Target, a nucleotidyltransferase from *Sphingomonas*, possibly one domain of it: MLTSDLRETLVMTVDAMRDAQDPWWVISSAAVALHGVTPIEVGDVDVLMSVVDARRLMDRLGVVPIEDGASPMFRSMLFGRWETPPLVVEIMAGV
Starting design, a nanobody (VHH): QVQLVESGGGLVQAGGSLRLSCAASGFTDGIKIERWYRQAPGKEREWVAAIEVPNGSTYYADSVKGRFTISRDNAKNTVYLQMNSLKPEDTAVYYCNVLVALPGHRTEHYWGQGTQVTVSA

The predicted pose of the binder on its target:
Amino acid sequence: MLTSDLRETLVMTVDAMRDAQDPWWVISSAAVALHGVTPIEVGDVDVLMSVVDARRLMDRLGVVPIEDGASPMFRSMLFGRWETPPLVVEIMAGV
Amino acid sequence: QVQLVESGGGLVQAGGSLRLSCAASGFTDGIKIERWYRQAPGKEREWVAAIEVPNGSTYYADSVKGRFTISRDNAKNTVYLQMNSLKPEDTAVYYCNVLVALPGHRTEHYWGQGTQVTVSA
């Protein structure tokens, strides 16, 4: 059902979140695949989490955070890519 | 001209050990992550282990935890996979993979040609 790469990446993601103090979610195509919707090719794991948890996580993992495109109308979104797992884990956080 | 050359494969009895090497040449200081994968006949390629080059952190698939150890010799630009307590189900072609950081937040993967590991009962 799940590919080996996706399974191992999800296990690594859950372990990496061990210190999270706020709720977090796996979103996008990985979440859809976990609900059994097929056929979806999953090329990465997208995680939504709080800004505080994301900064702590990225510091621990050595991931350089990117503050994407703040505009006057929207708050900055924090983004990071953890590329060590078999699939890339994309970390996203916003206010 | 970048090259990845795996070596150290062979035939071994169950319970035995082998050490695989992956020598990287032609790369600059851009290697970010090195990995081992394996593929058994008729099966999908599966991830085995990874090491983050800057900080030395290591990661393992559940099926090999406690038996396999990934390590790196930075001076030789070589990554190793120490495989202990080998089982017949570890029989596969083992591939080295490197991920290189490129300008503009881009990355690129390189693959070796593989080395055969055969574990007899």

Residues are numbered sequentially along each chain as shown. The binder's site on the target runs from the helix residues Glu8, Met12, Arg60 and Leu61, through Gly62 and the Val64-Pro65-Ile66 loop, to Trp82 and the stretch Glu83, Thr84, Pro85, Pro86 and Val88. It mixes a few acids with greasy and proline-rich surface.

In the starting model, binder Ile33, Arg35, Leu99 and Thr107 all meet target Glu83. Trp47, Glu52 and Tyr59 cover Met12, Trp82, Thr84 and Pro86, while binder Asp62 sits uncomfortably near target Glu8, acid beside acid. Nothing described here has been made or tested in a laboratory: structures and binding effects alike are computed. Each variant below is compared with the template, the design that currently leads.

### R35Q + N55G

What happens when Arg35 in CDR1 becomes glutamine and Asn55 in CDR2 becomes glycine?

Prediction: the variant is expected to hurt badly, so the template stays. Arg35 had hydrogen-bonded to the backbone of target Glu83, while Asn55 only grazed target Leu61. The model finds no reliable placement for the variant. Losing arginine's long, charged side chain may matter, but the pair cannot be separated.

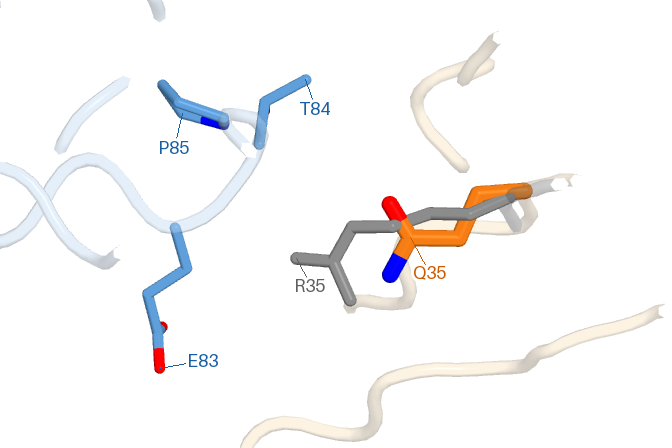
R35Q laid onto the template's pose, with the old side chain gray, the new one orange and target Glu83, Thr84 and Pro85 blue. Here and below, any dashes link polar atoms that lie close in one sampled model; the text goes by what most predictions agree on, which may be fewer bonds.

### A50L

Ala50 is a small CDR2 residue. What if it becomes the larger leucine?

Prediction: this mutation is expected to hurt by a wide margin, and the template is unchanged. Alanine made only slight contact with target Thr84, and the leucine variant has no dependable modelled pose. A likely reason is size: there may be little room for a bigger side chain.

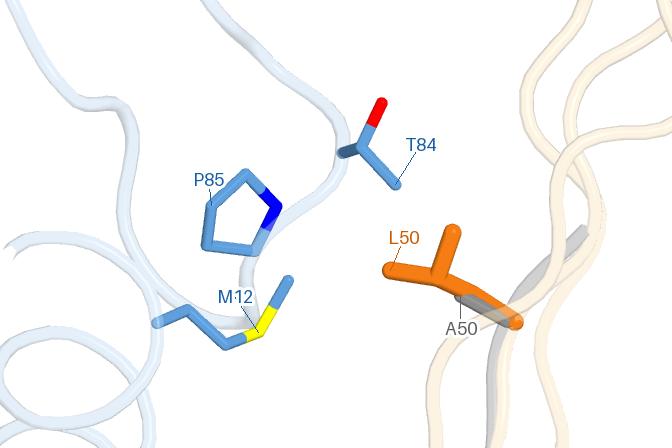
A50L laid onto the template's pose, near target Met12, Thr84 and Pro85.

### I33T

Does CDR1 position 33 prefer greasy isoleucine or the smaller, polar threonine?

Prediction: threonine is expected to help, and I33T joins the template. Isoleucine had rested against target Glu83 and Thr84. Threonine keeps the contact with Thr84 and adds a hydrogen bond to it. Polar surroundings probably suit a polar side chain better.

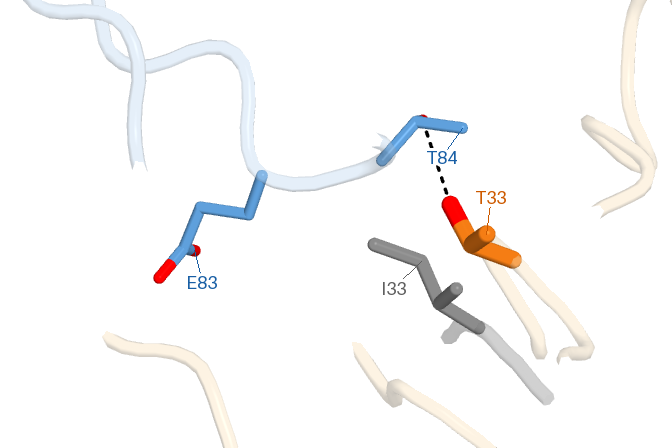
I33T beside target Glu83 and Thr84.

### T107S + H109Y

Two CDR3 residues change together: Thr107 to serine and His109 to tyrosine. What does the pair do?

Prediction: the variant is expected to help, and both mutations are carried forward. Ser107 keeps threonine's hydrogen bond to target Glu83 but not its packing there. His109 had no steady target contact, whereas Tyr109 hydrogen-bonds to Glu83. That added polar contact may explain the gain, though the two mutations were not tested apart.

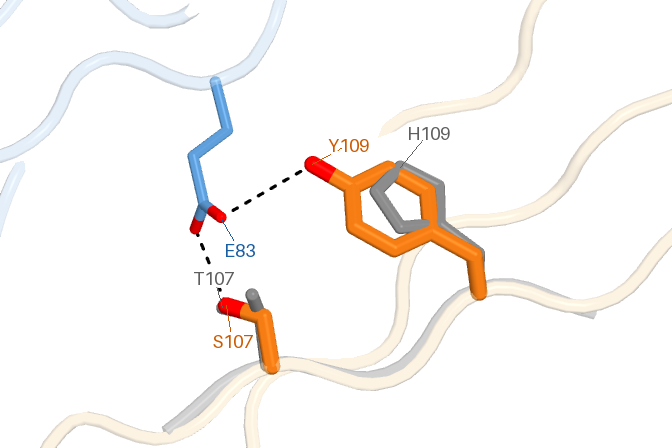
T107S + H109Y beside target Glu83.

### Y59P + L99P

How does the template take two prolines, one replacing Tyr59 in CDR2 and one replacing Leu99 in CDR3?

Prediction: together they are expected to hurt, so neither is kept. Tyr59 had covered target Met12, Trp82 and Thr84; Pro59 loses Trp82. Pro99 still packs against Glu83, as leucine did. Elsewhere, binder Thr33, Tyr37 and Ala50 gain contacts with Glu83, the Pro86 backbone and Thr84, but the Asp62 backbone loses its hydrogen bond to Glu8. Loss of tyrosine's aromatic ring is a plausible cause, not an isolated one.

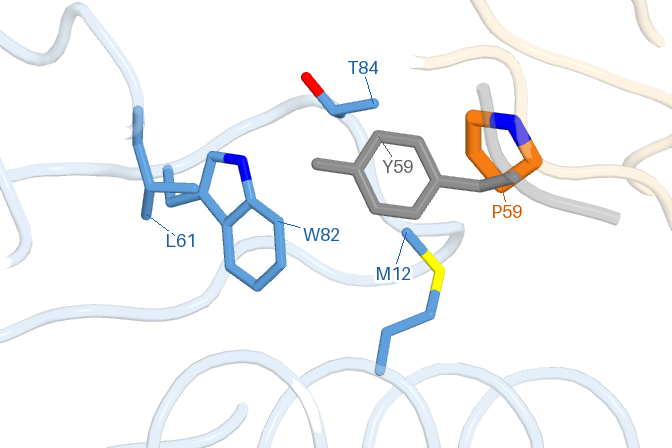
Y59P near target Met12, Leu61, Trp82 and Thr84.

### R35S + H105S

What if Arg35 in CDR1 and His105 in CDR3 both shrink to serine?

Prediction: this is expected to hurt severely, and the template stands. Arg35 had hydrogen-bonded to the backbone of target Glu83 and Pro85, and His105 had packed against target Ile66. No trustworthy pose emerges for the variant. Serine is probably too short to replace arginine's reach, but the share owed to each mutation is unknown.

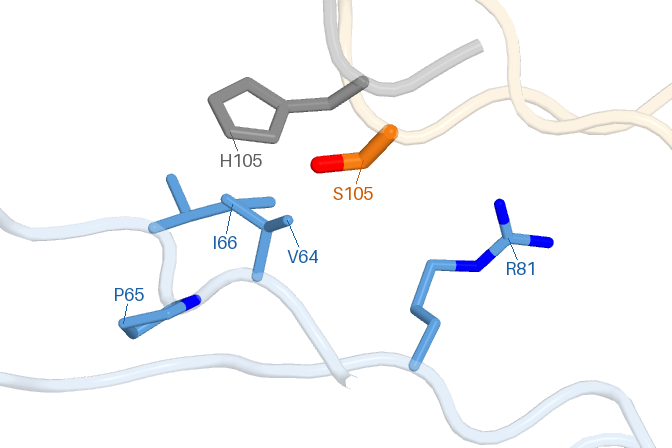
H105S laid onto the template's pose, near target Val64, Pro65, Ile66 and Arg81.

### P54A

Pro54 lies in CDR2. Does trading it for alanine matter?

Prediction: it is expected to make next to no difference, and the template keeps its proline. Neither residue has a steady contact with the target, which fits the flat result.

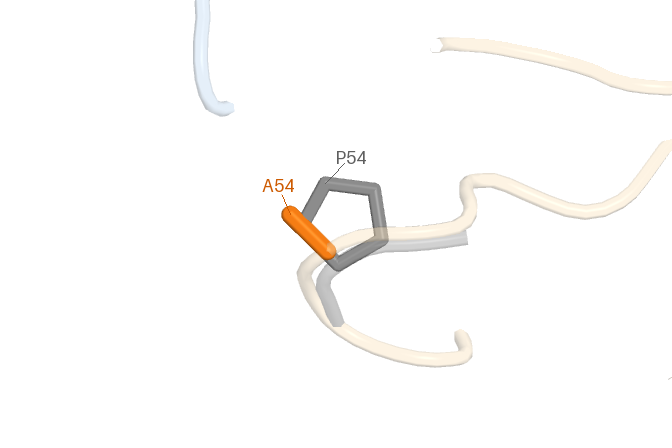
P54A, with no target residue close enough to be drawn.

### T33I

Position 33 now holds threonine. What does isoleucine do there in the current template?

Prediction: isoleucine is expected to hurt, so Thr33 remains. It packs on target Glu83 and Thr84 but gives up threonine's hydrogen bond to Thr84. Arg35 also loses its bond to the Pro85 backbone, while Lys32 gains a salt bridge with Glu83. The new salt bridge evidently does not compensate; the lost polar contact at Thr84 may be part of the reason.

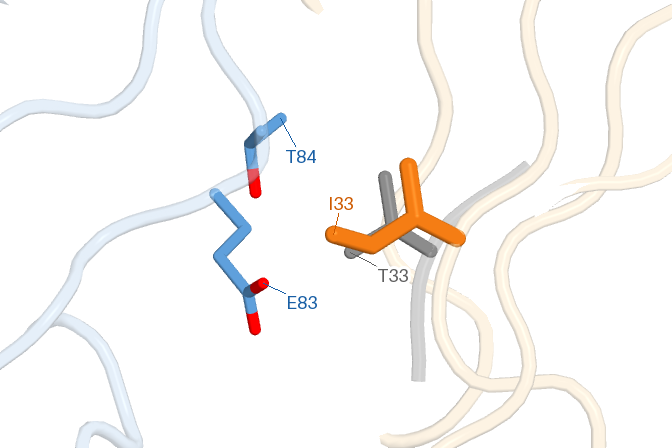
T33I beside target Glu83 and Thr84.

### L99F

Can Leu99 in CDR3 give way to the larger, aromatic phenylalanine?

Prediction: the mutation is expected to hurt greatly, and leucine stays. Leu99 packs against target Glu83; the phenylalanine variant gets no reliable pose. The bulkier ring may simply not fit.

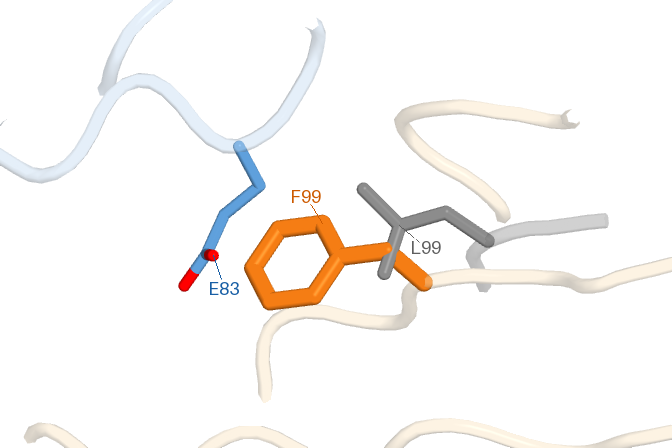
L99F beside target Glu83.

### N55D + Y109G

What follows when Asn55 in CDR2 becomes aspartate and Tyr109 in CDR3 becomes glycine?

Prediction: the pair is expected to hurt by a large amount, and the template is kept. Asn55 had hydrogen-bonded to the backbone of target Arg60, and Tyr109 to target Glu83. The variant cannot be placed with confidence. Glycine has no side chain with which to replace tyrosine's bond, yet the effect of N55D remains unseparated.

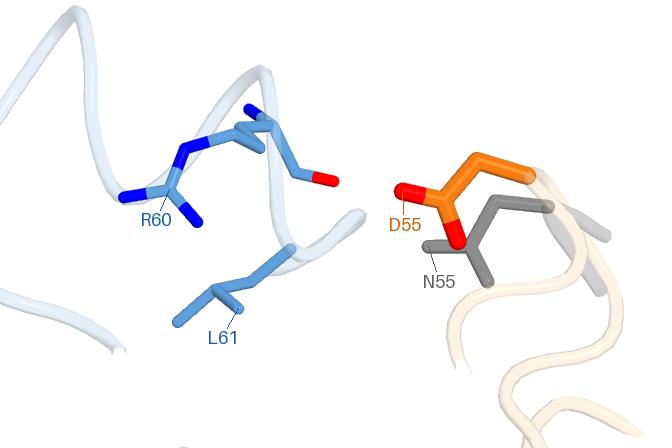
N55D near target Arg60 and Leu61.

### K32Q + A50L

Lys32 in CDR1 loses its charge to glutamine while Ala50 in CDR2 grows to leucine. How does the template respond?

Prediction: poorly; the variant is expected to hurt a great deal and is dropped. Lys32 had only light contact with target Gly62, Val63 and Arg81, and Ala50 with Thr84. No dependable pose results. A50L alone was also predicted to be very harmful, so the added bulk may suffice as an explanation, leaving K32Q unjudged.

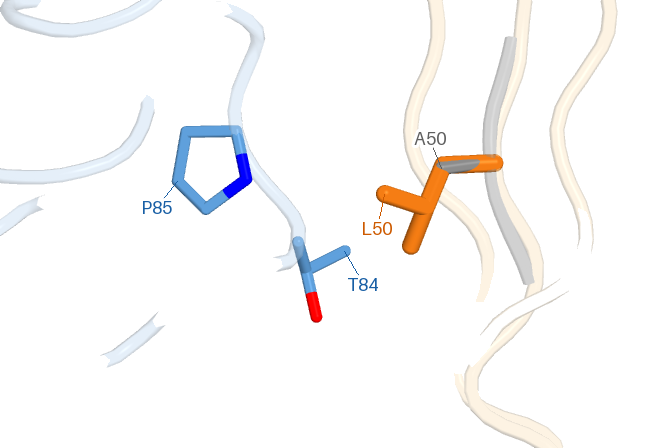
A50L laid onto the template's pose, near target Thr84 and Pro85.

### A50Q + Y109H

Is a large polar residue acceptable at CDR2 position 50, with Tyr109 in CDR3 changed to histidine at the same time?

Prediction: the combination is expected to hurt heavily, and the template holds. Ala50 had brushed target Thr84, and Tyr109 had hydrogen-bonded to Glu83; the variant's pose is too uncertain to show what replaces them. Glutamine, like leucine, is much larger than alanine, so crowding is again possible, but Y109H may contribute.

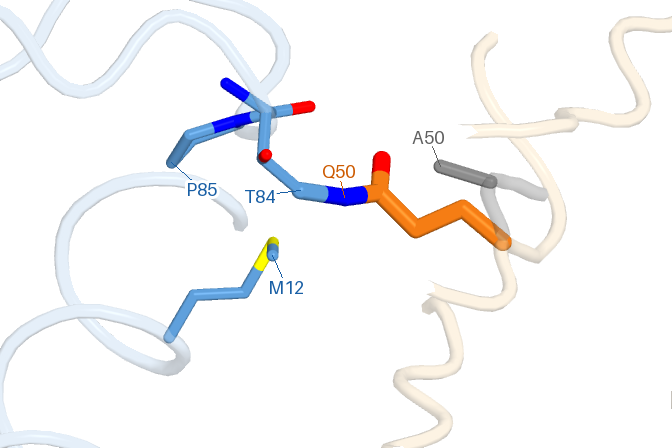
A50Q near target Met12, Thr84 and Pro85.

### H105I

Would greasy isoleucine serve better than His105 in CDR3?

Prediction: isoleucine is expected to hurt, and histidine is retained. Both side chains pack against target Ile66, so the listed contacts do not explain the drop.

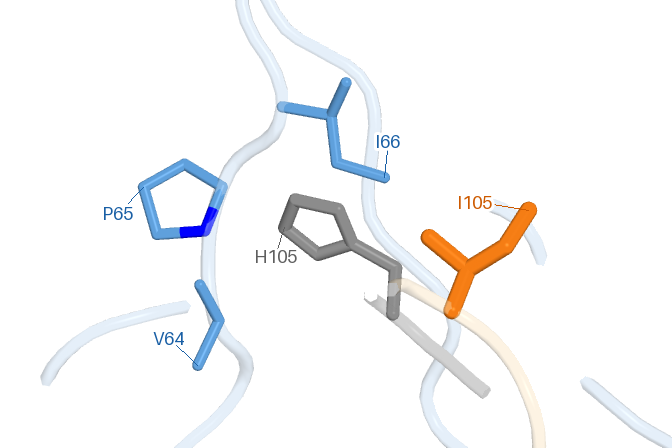
H105I near target Val64, Pro65 and Ile66.

### H105W

What about a large aromatic side chain, tryptophan, at the same position?

Prediction: tryptophan is expected to hurt as well, leaving the template as it was. It still packs on target Ile66, but the hydrogen bond from the Asp62 backbone to target Glu8 disappears. That distant loss may contribute; extra size brings no new steady contact.

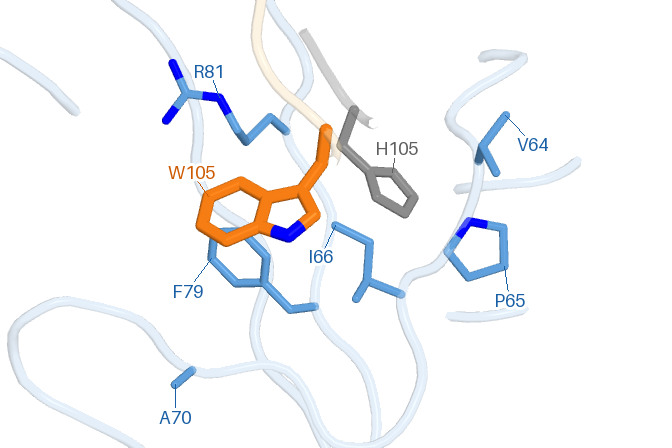
H105W near target Val64, Pro65, Ile66, Ala70, Phe79 and Arg81.

### H105V

And valine, a smaller greasy residue, in place of His105?

Prediction: this mutation too is expected to hurt, so His105 stays. Histidine's packing on target Ile66 is lost, and valine makes no steady target contact. Its smaller size may leave it short of the surface.

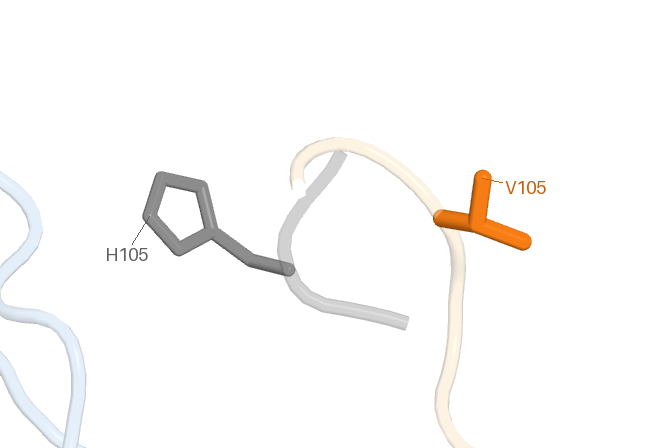
H105V, with the template's binder laid onto the new pose and no target residue close enough to be drawn.

### E52D

Glu52 in CDR2 is shortened to aspartate, keeping its negative charge. Does the length matter?

Prediction: the change is expected to be neutral, and the template keeps glutamate. Glu52 hydrogen-bonds to target Trp82 and Thr84; Asp52 keeps only the Thr84 bond and the packing there. Binder Asp62 also comes near target Glu8, like charge to like. The preserved charge and Thr84 contact may account for the small effect.

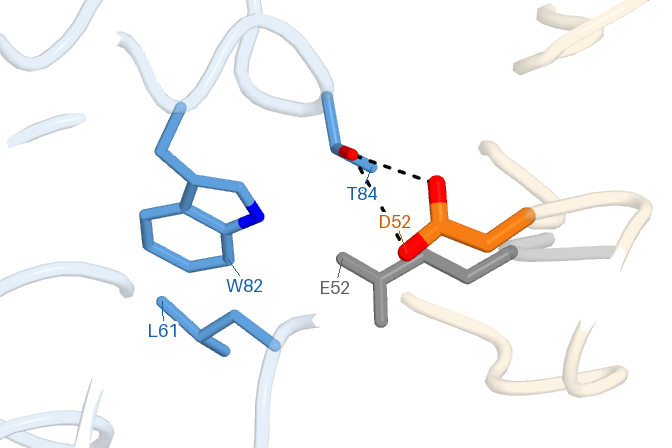
E52D near target Leu61, Trp82 and Thr84.

### R35M

Can methionine, long but uncharged, stand in for Arg35 in CDR1?

Prediction: it is expected to hurt profoundly, and arginine remains. Arg35 hydrogen-bonds to the backbone of target Glu83 and Pro85, and the variant has no confident placement. Methionine is a poor hydrogen-bonder, so length alone probably cannot do arginine's job.

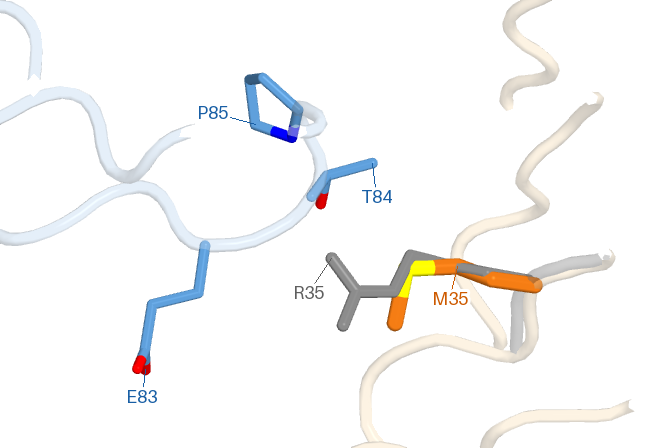
R35M laid onto the template's pose, near target Glu83, Thr84 and Pro85.

### S107G

What if Ser107 in CDR3 loses its side chain altogether and becomes glycine?

Prediction: glycine is expected to hurt, so serine is kept. Ser107 had hydrogen-bonded to target Glu83; Gly107 still does so, through its backbone. Tyr109, however, loses its own bond to Glu83. This weaker polar network is a plausible reason.

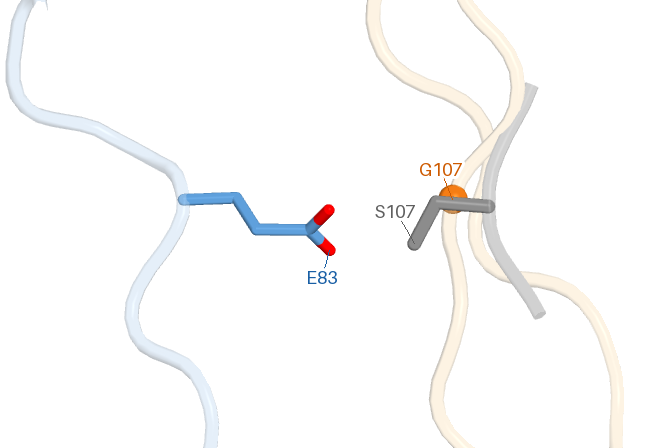
S107G beside target Glu83.

### L99I

Leu99 in CDR3 becomes isoleucine, a residue of the same size but different branching. Does so subtle a mutation register?

Prediction: yes, it is expected to help, and L99I enters the template. Both residues pack on target Glu83. Around them, Lys32 gains a salt bridge with Glu83, and Trp47 gains packing on Pro85 and a hydrogen bond to the Thr84 backbone. Thr33 loses its hydrogen bond to Thr84, and Trp47 its packing on Glu8. The new contacts may outweigh those lost.

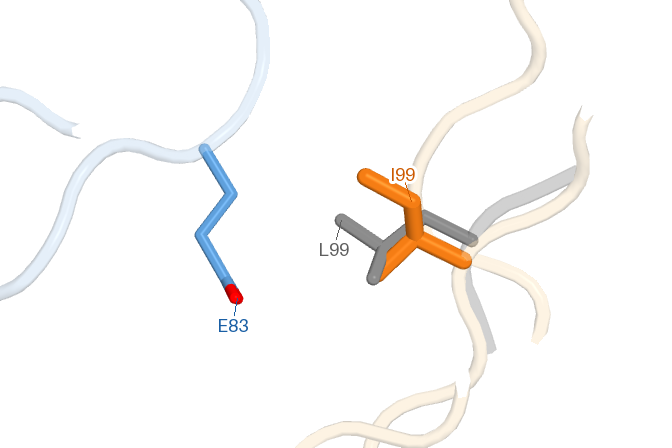
L99I beside target Glu83.

### The final design

The best design carries I33T, T107S, H109Y and L99I, and is predicted to be a large improvement on the start: QVQLVESGGGLVQAGGSLRLSCAASGFTDGIKTERWYRQAPGKEREWVAAIEVPNGSTYYADSVKGRFTISRDNAKNTVYLQMNSLKPEDTAVYYCNVIVALPGHRSEYYWGQGTQVTVSA

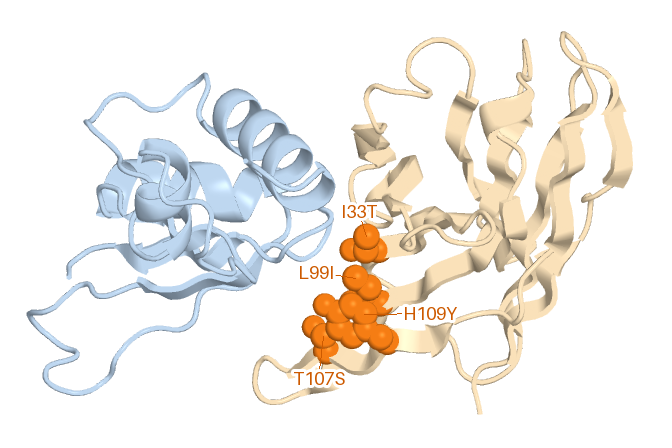
The whole final complex, target pale blue and binder pale orange, with the side chains that differ from the start as orange spheres.

### What this target wants

The predictions favor a binder that surrounds target Glu83 with polar and positive partners. Arg35 looks essential: glutamine, serine and methionine all fared very badly, though only methionine was tested alone. Ser107 and Tyr109 add hydrogen bonds to Glu83. Serine is favored over glycine at 107, while the value of Tyr109 rests on paired mutations.

At position 33, small, polar threonine is favored over isoleucine in both directions tested. Position 99 wants a compact greasy residue, isoleucine ahead of leucine; phenylalanine is best avoided, and proline is doubtful because it was tried only alongside Y59P. Position 50 should stay small. Leucine alone was strongly unfavorable, and glutamine fared no better in a pair.

His105 is favored over isoleucine, tryptophan and valine, even though packing on Ile66 does not fully explain why. At position 52 an acid of either length seems acceptable, and position 54 is tolerant of alanine. Tyr59 and Trp47 cover the greasy and proline-rich part of the site and are sensible to keep, but Tyr59 was tested only in a pair and Trp47 not at all. Asn55, which bonds to the Arg60 backbone, also deserves caution, since its mutations were never isolated.